The surface covered by this nanobody was a patch of beta strands and adjoining loops on a cupin type-2 domain-containing protein. It was largely polar and rich in glutamate, with a few lysines and hydrophobic side chains mixed in. All the structures and binding outcomes described here were computed, and none was measured.

The target sequence: MKGFVTDIEKQTLENDNFRKVLYTSEHNQLVLMSLLPKEEIGLETHADNDQFFRFEKGEGKCLIDGNECELKDGVAVIVPAGAEHNIINTSETEPLKLYTLYSPPHHKDGLVRKTKEEAEADSPEFDGETTE

The starting nanobody: QVQLQESGGGLVQAGGSLRLSCAVSGSISNIWSTGWYRQAPGKQREFVASILSTGITLYRDSVKGRFTISRDNAKNTVYLQMNSLKPEDTAVYYCNANLRRGSGYFQTEQYWGQGTQVTVSS

A model of the two together, with the target as the first chain:
């Protein structure tokens, strides 16, 4: 296996997709996200995944079981499995650019969704097939 | 230290309106956001609305278009105007303030009021 080695800051800043899966291994999945102004991921709970976030550009609010955090570039967030959470872009003009790791994988490998509307309409879940 | 005092709760018929108030006092210079959460019996406390220090407002999807958060800086008071109330809005409503911490620490320090009951009858 080759693994996956990338300039994650550059990839994150250049990504305009709402969701883009970059690499899926047995225990980790690396995903890029970009939220439009005032867009949010949406309130959700992942019973079986921890989720790491790293923010590279923008401003936001994170909610974790009613706890609030301010998001800026350089901020990292870990949402443990079972915690209810949301990520909200609080800018009226700028995108919120981030990458996230699901542990273990959550989405089908290779999934790309340009908009939130597309992602809500059809987002196949991880089916056991890794990138390599 | 920050103290929060809610008022304006009560009993109202479905389709009616209420206006909640939250008077904020104490060391308020580091407040990043002020807002409202609610808790129905047997449920987890849930976010309702917030207003950021920048003036940006945020709402839970289920209340968008019905509820409006606003702030009167002269009185240090935050309001929640609740219109078109539904029985599902019945809960204890809590005012909440979130203060910035020091450098490198982005989870806020939270302060809570005692809560005010809102009951929406059918």
């Amino acid at each position: 296996m080759k693994g996956f080695v990338t300039d994650i800051e550059k990839q994150t800043l250049e990504n305009d997709n709402f969701r883009k899966v970059l690499y899926t291994s047995e225990h980790n999945q690396l995903v890029l996200m970009s939220l439009l102004p005032k867009e949010e991921i949406g309130l959700e709970t992942h019973a079986d995944n921890d989720q790491f976030f790293r923010f590279e550009k923008g401003e936001g609010k994170c909610l974790i079981d009613g706890n609030e955090c301010e998001l800026k570039d350089g901020v990292a967030v870990i949402v443990p499995a079972g915690a209810e959470h949301n990520i909200i872009n609080t800018s009226e003009t700028e995108p919120l650019k981030l990458y996230t790791l699901y542990s273990p994988p959550h989405h089908k490998d290779g999934l790309v969704r340009k908009t939130k509307e597309e992602a809500e309409a059809d987002s196949p879940e991880f089916d056991g097939e890794t990138t390599e | 230290q920050v103290q929060l005092q809610e008022s304006g709760g009560g009993l109202v018929q479905a389709g009616g309106s209420l206006r909640l108030s939250c008077a904020v006092s104490g060391s308020i210079s580091n407040i990043w956001s002020t807002g409202w959460y609610r808790q129905a019996p047997g449920k987890q406390r849930e976010f309702v609305a917030s207003i950021l220090s920048t003036g940006i407002t945020l709402y839970r999807d289920s209340v968008k278009g019905r509820f409006t958060i606003s702030r009167d800086n002269a009185k240090n008071t935050v309001y929640l105007q609740m219109n078109s109330l539904k029985p599902e809005d019945t809960a204890v409503y809590y005012c909440n303030a979130n203060l910035r911490r020091g450098s490198g620490y982005f989870q806020t320090e939270q302060y809570w009021g005692q809560g005010t009951q809102v009951t929406v009858s059918s």

Residues are numbered sequentially along each chain, without an antibody numbering scheme. At the start, the nanobody's CDR1 and CDR3 gathered around target Glu68, Cys69 and Glu70, while CDR2 lay over target Lys61 and Thr90. Each set of mutations was made in the best nanobody so far, the working design, and compared with it.

The first design combined tryptophan 32 to tyrosine, leucine 52 to histidine and glycine 102 to serine, and it seemed to diminish predicted affinity sharply. In CDR1, Trp32 had rested against target Lys61, Cys69 and Glu70, and in CDR2, Leu52 had lain against target Thr90. Gly102, in CDR3, had no lasting contact. The mutant could not be placed reliably, so its contacts were unknown.

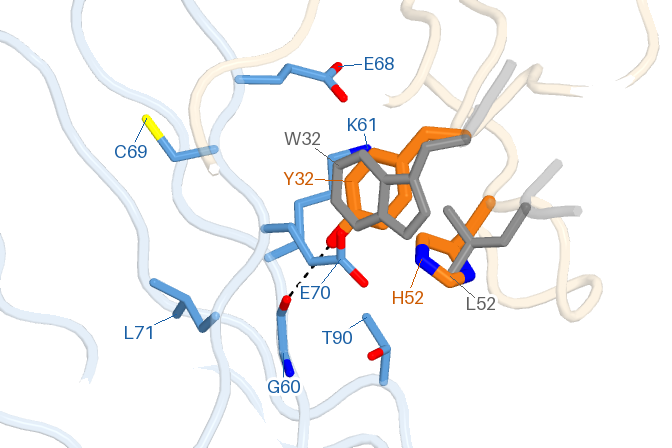
Tryptophan 32 to tyrosine and leucine 52 to histidine near target Lys61, Glu68, Glu70 and Thr90, with old side chains gray, new ones orange and target residues blue. Here and below, any dashes link polar atoms that lie close in one sampled model; the text counts only contacts that most of the models share.

With only tryptophan 32 to tyrosine and leucine 52 to histidine in place, the binder appeared in the model to fall far short of the working design. Again no dependable pose emerged. The loss therefore did not require the serine, although the two remaining mutations, both at packing positions, could not be separated.

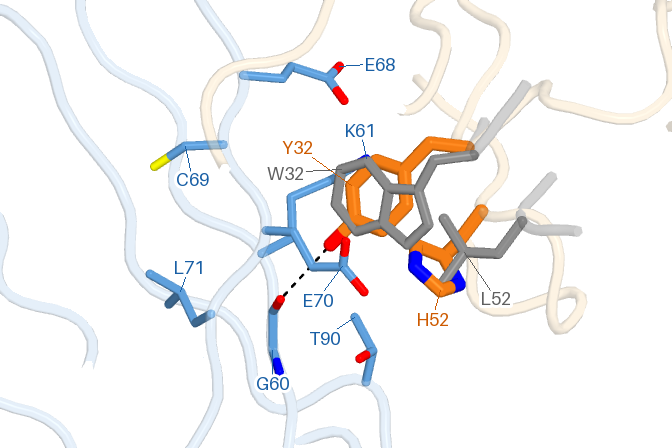
Tryptophan 32 to tyrosine and leucine 52 to histidine beside target Lys61, Glu68 to Glu70, and Thr90.

Threonine 54 to aspartate in CDR2, together with tyrosine 105 to serine in CDR3, was predicted to weaken binding. Neither position held a steady contact with the target before or afterwards, so the contacts offered no explanation.

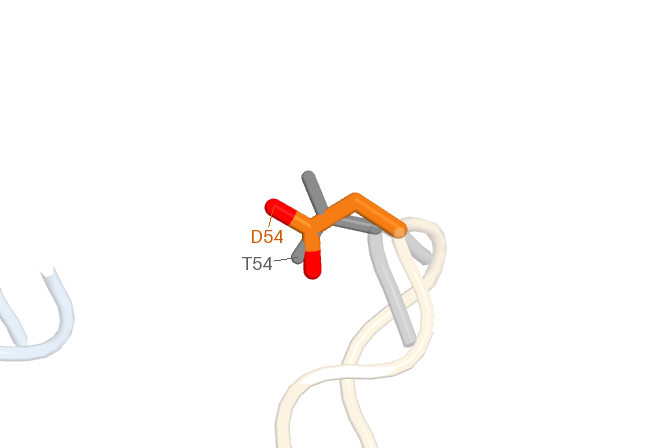
Threonine 54 to aspartate, with no target residue near enough to be drawn.

Threonine 108 to arginine seemed to cut predicted affinity severely. This CDR3 threonine had hydrogen bonded to the backbone of target Glu68, including a main-chain pairing. Arginine might look suited to an acidic surface, but the complex became uncertain, perhaps because so long a side chain could not fit where the two backbones met.

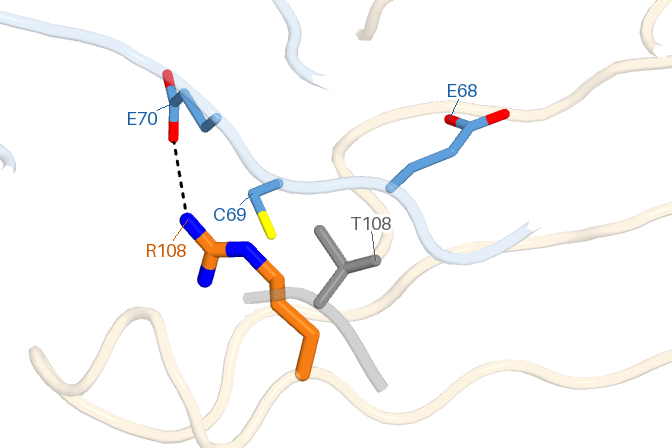
Threonine 108 to arginine alongside target Glu68, Cys69 and Glu70.

With serine 33 to lysine in CDR1, the modelled binder appeared to do much worse than the working design. The serine had hydrogen bonded to target Glu68, and the lysine variant found no convincing pose. Crowding, or the positive charge of nearby target Lys61, may have outweighed any attraction to the glutamate.

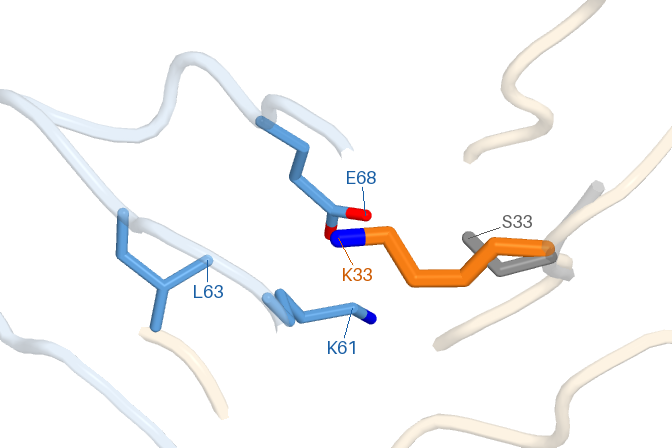
Serine 33 to lysine near target Lys61, Leu63 and Glu68, with the variant superimposed on the earlier design's pose.

Tryptophan 32 to tyrosine, paired with phenylalanine 106 to leucine in CDR3, greatly weakened computed binding. Tyr32 kept only target Glu70 of the tryptophan's three partners. Leu106 still touched target Lys72 and Val75, but lost the phenylalanine's packing and main-chain hydrogen bond with Glu70. The binder's Leu58 also left target Lys61. Shrinking both side chains together probably loosened this part of the interface.

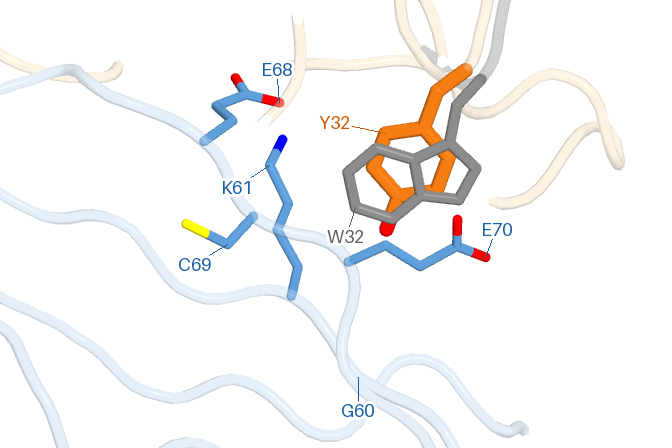
Tryptophan 32 to tyrosine beside target Lys61, Glu68, Cys69 and Glu70.

Tryptophan 32 to glutamate with arginine 100 to asparagine seemed to lower predicted affinity a great deal. The pair removed the tryptophan's packing and the salt bridge from Arg100, in CDR3, to target Glu70, and left no reliable pose. Adding a negative charge while removing a positive one plausibly suited this acidic stretch poorly.

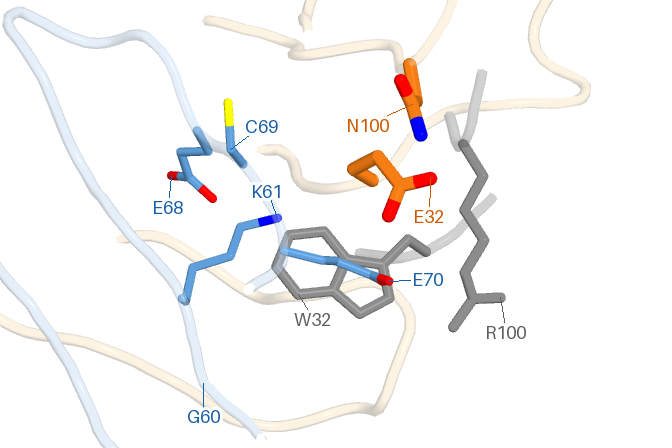
Tryptophan 32 to glutamate and arginine 100 to asparagine near target Lys61, Glu68 and Glu70.

With phenylalanine 106 to valine and glutamine 110 to threonine, both in CDR3, the binder was expected to trail the working design badly. Val106 kept target Lys72 and Val75 but let go of Glu70. Thr110 only grazed target Gly66, whose backbone the glutamine had hydrogen bonded. The binder's Ser33 and Thr108 also lost hydrogen bonds to target Glu68, and new framework packing from Tyr37 and Trp112 apparently did not compensate.

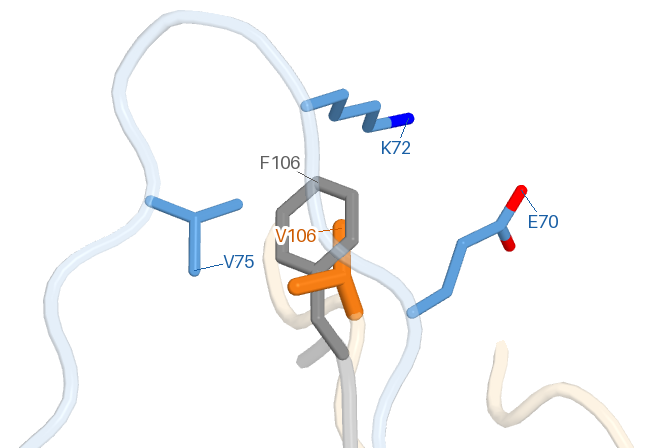
Phenylalanine 106 to valine beside target Glu70, Lys72 and Val75.

Leucine 52 to histidine with threonine 54 to aspartate strengthened predicted binding, and this became the working design. Where the leucine had touched target Thr90, His52 packed against and hydrogen bonded to both Lys61 and Glu68. Asp54 gained a salt bridge to the same lysine. Histidine can both donate and accept hydrogen bonds, which suits a place between opposite charges. Each mutation had appeared in a poorer design with other partners, so the combination may have mattered.

The rest of the interface shifted too. The binder's Trp32 left target Lys61 and Cys69 and bonded to the Glu68 backbone, Ser33 lost its bond to Glu68, and framework Phe47 reached target Leu43.

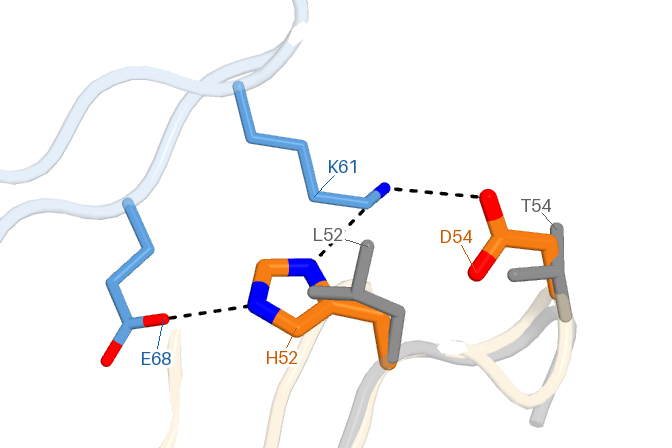
Leucine 52 to histidine and threonine 54 to aspartate at target Lys61 and Glu68, with the preceding binder superimposed on this design's pose.

Leucine 58 to phenylalanine with threonine 108 to lysine seemed to reduce predicted affinity steeply. Leu58, in CDR2, had been tucked against target Lys61 and Ile88, while Thr108 now just brushed target Asn67 to Cys69. No trustworthy pose remained. Either larger side chain could have crowded the interface, and the lysine echoed the earlier arginine result.

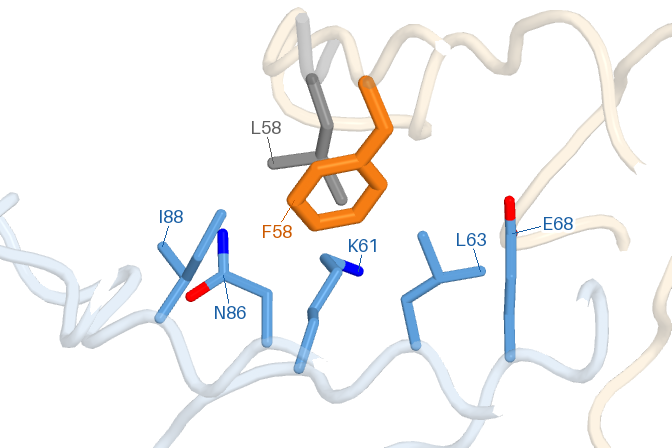
Leucine 58 to phenylalanine among target Lys61, Leu63, Glu68, Asn86 and Ile88.

With aspartate 54 to glutamine and asparagine 96 to threonine, the modelled binder appeared far inferior to the working design and had no clear placement. Neutral glutamine could not preserve the salt bridge to target Lys61. At the base of CDR3, threonine may have been too short to replace the asparagine's hydrogen bond to the target Gly66 backbone.

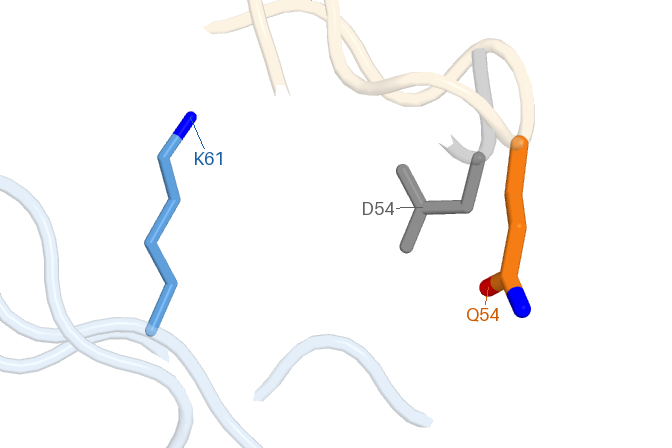
Aspartate 54 to glutamine next to target Lys61.

Histidine 52 to phenylalanine with threonine 108 to valine weakened computed binding drastically, leaving the pose unresolved. Both mutations roughly kept shape while removing polar atoms. Phenylalanine could not make the histidine's hydrogen bonds to target Lys61 and Glu68, a plausible cause, though the valine beside target Asn67 to Cys69 may have contributed.

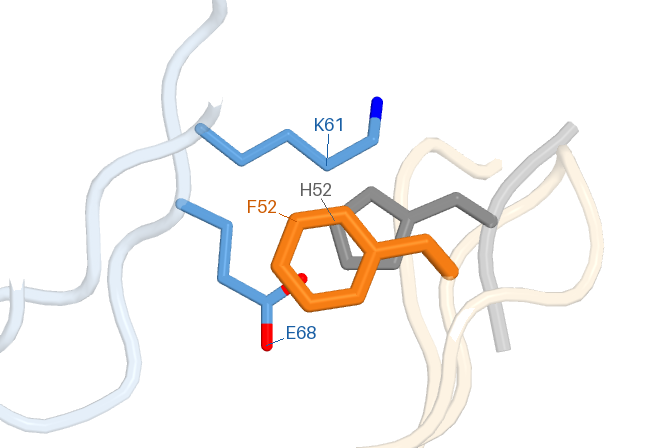
Histidine 52 to phenylalanine beside target Lys61 and Glu68.

Tryptophan 32 to alanine, tyrosine 105 to glutamate and phenylalanine 106 to leucine together seemed to enhance predicted affinity, and all three were carried forward. Trp32 had bonded to the target Glu68 backbone and, like Tyr105, packed against Glu70, whereas neither replacement held a steady contact. Phe106 had by now lost its contacts, and Leu106 settled against target Val75. That was a sensible hydrophobic match, but the contacts did not fully explain the gain or single out one mutation.

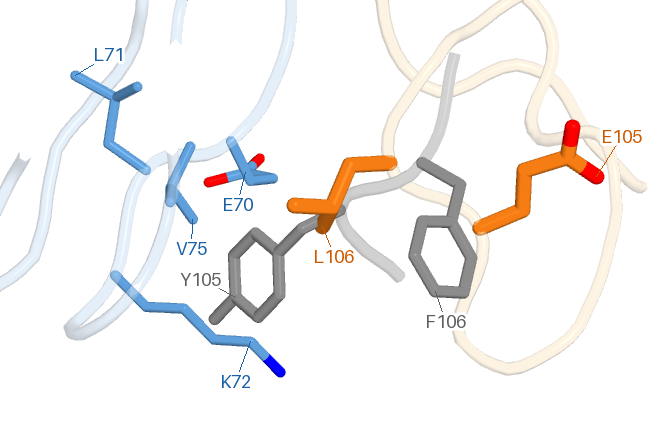
Phenylalanine 106 to leucine and tyrosine 105 to glutamate near target Glu70, Leu71, Lys72 and Val75.

With serine 50 to glycine and threonine 108 to asparagine, the binder was predicted to lag far behind the working design, and its position became uncertain. Glycine removed the CDR2 hydroxyl that had bonded to target Glu68. Asparagine kept position 108 polar but lacked threonine's beta branching, which may have supported the backbone there despite its light contact with the target.

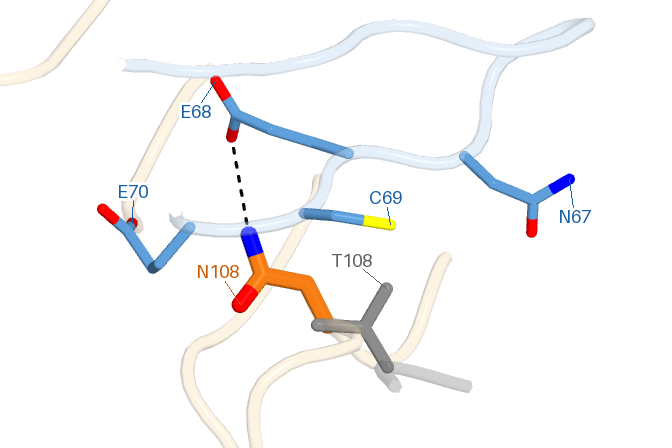
Threonine 108 to asparagine alongside target Asn67, Glu68, Cys69 and Glu70.

Asparagine 98 to histidine, on its own, greatly weakened predicted binding. This CDR3 asparagine had hydrogen bonded to the backbone of target Gly66 and Glu68 while packing against Asn67 and Glu68. The mutant had no credible pose, which suggested that a bulkier ring could not reproduce the amide's close fit to the main chain.

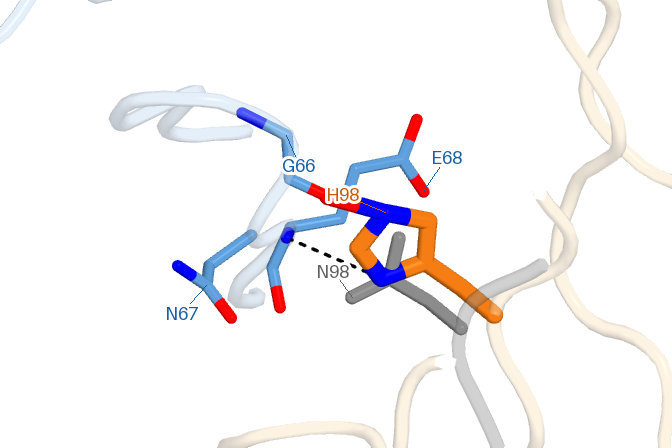
Asparagine 98 to histidine beside target Gly66, Asn67 and Glu68.

Alanine 32 to tyrosine seemed to raise predicted affinity and joined the working design. The alanine had made no lasting contact. The tyrosine lay across target Glu68, Cys69 and Glu70, and hydrogen bonded to Lys61 and to both the side chain and backbone of Glu70. The binder's His52 regained its bond to Lys61, and Thr108 bonded to target Asn67. Tyr32 had featured in much poorer designs earlier, so its value probably depended on the remodelled CDR2 and CDR3 around it.

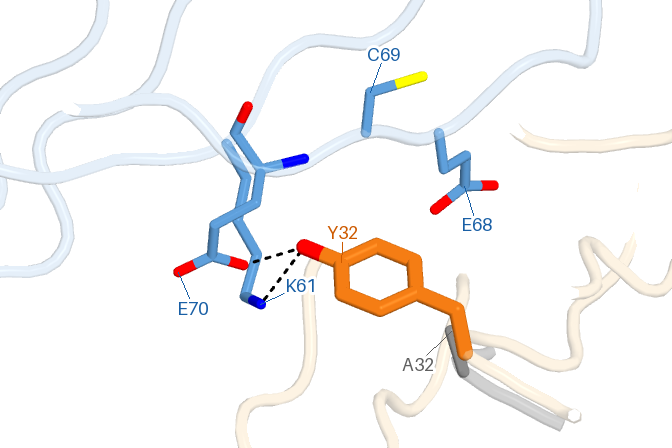
Alanine 32 to tyrosine at target Lys61, Glu68, Cys69 and Glu70.

With histidine 52 to lysine, leucine 106 to valine and glutamine 110 to leucine, the modelled binder appeared to fall well below the working design, a large loss with no settled pose. Lysine put a positive charge where histidine had bonded to target Lys61, and valine shortened the side chain touching target Val75. Leucine could not replace the glutamine's hydrogen bond to target Asn67. Any of these might have been responsible.

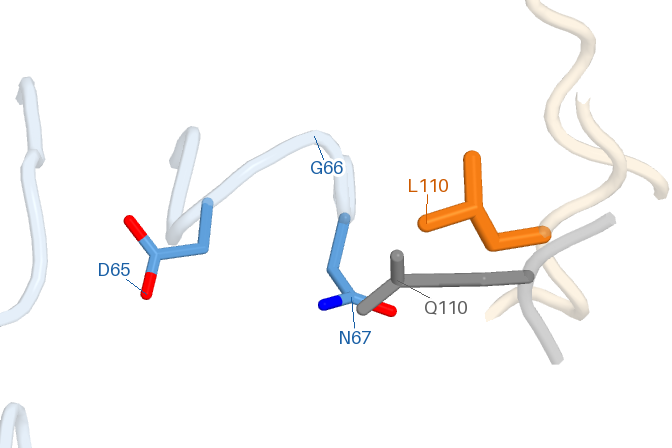
Glutamine 110 to leucine near target Asp65, Gly66 and Asn67.

Isoleucine 56 to proline in CDR2 weakened computed binding severely. The isoleucine had packed against target Lys61 and Thr90, and the proline held neither. The binder's His52 and Tyr37 also lost their hydrogen bonds to target Glu68, although Ser33 gained one and Tyr37 found the Gly66 backbone. Proline's constrained backbone probably distorted the loop carrying His52.

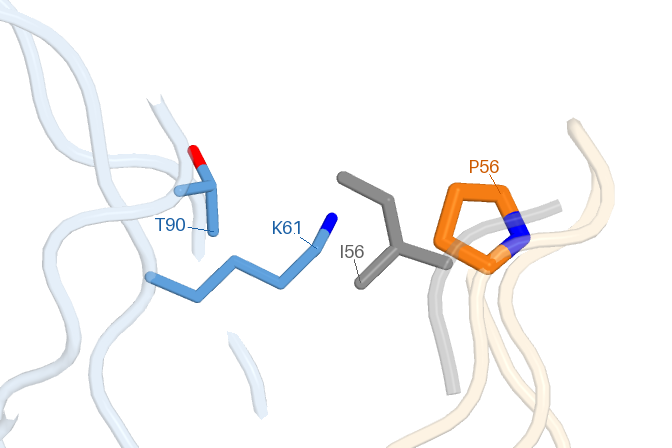
Isoleucine 56 to proline beside target Lys61 and Thr90.

The best design overall was the one produced by alanine 32 to tyrosine. It differed from the start at Tyr32, His52, Asp54, Glu105 and Leu106, and it was predicted to bind far better, with a confidently modelled interface.

Its sequence: QVQLQESGGGLVQAGGSLRLSCAVSGSISNIYSTGWYRQAPGKQREFVASIHSDGITLYRDSVKGRFTISRDNAKNTVYLQMNSLKPEDTAVYYCNANLRRGSGELQTEQYWGQGTQVTVSS

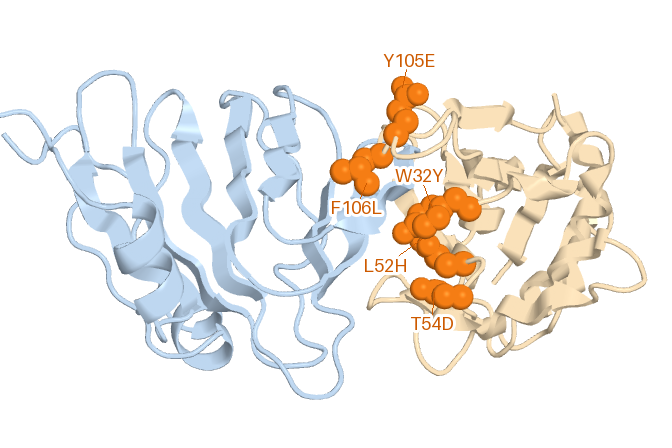
The whole final complex, with the target pale blue, the binder pale orange and the side chains that differ from the start as orange spheres.

The predictions favored a binder that engaged target Lys61 and Glu68 together. That meant histidine at 52 to bridge them, an acid at 54 for the lysine, and hydroxyls from Tyr37 and Ser50 for the glutamate. With that CDR2 and the altered CDR3 in place, tyrosine at 32 supplied both packing and hydrogen bonds around target Glu70.

Along target Gly66 to Glu68, the models favored the nanobody's original polar residues, Asn96, Asn98, Thr108 and Gln110, with many of their bonds going to the target backbone. Hydrophobic residues served around this network: Ile56 on target Lys61 and Thr90, Leu58 on Ile88, Phe47 on Leu43 and Leu63, and Leu106 on Val75.

The predictions argued against extra bulk at 33, 98 and 108, proline at 56, and combinations that stripped hydrogen-bonding groups from the centre. Acidic as the surface was, every design that introduced lysine or arginine fared much worse. Well-placed hydrogen bonds appeared to matter more than overall charge, and a mutation's effect depended on the others that accompanied it.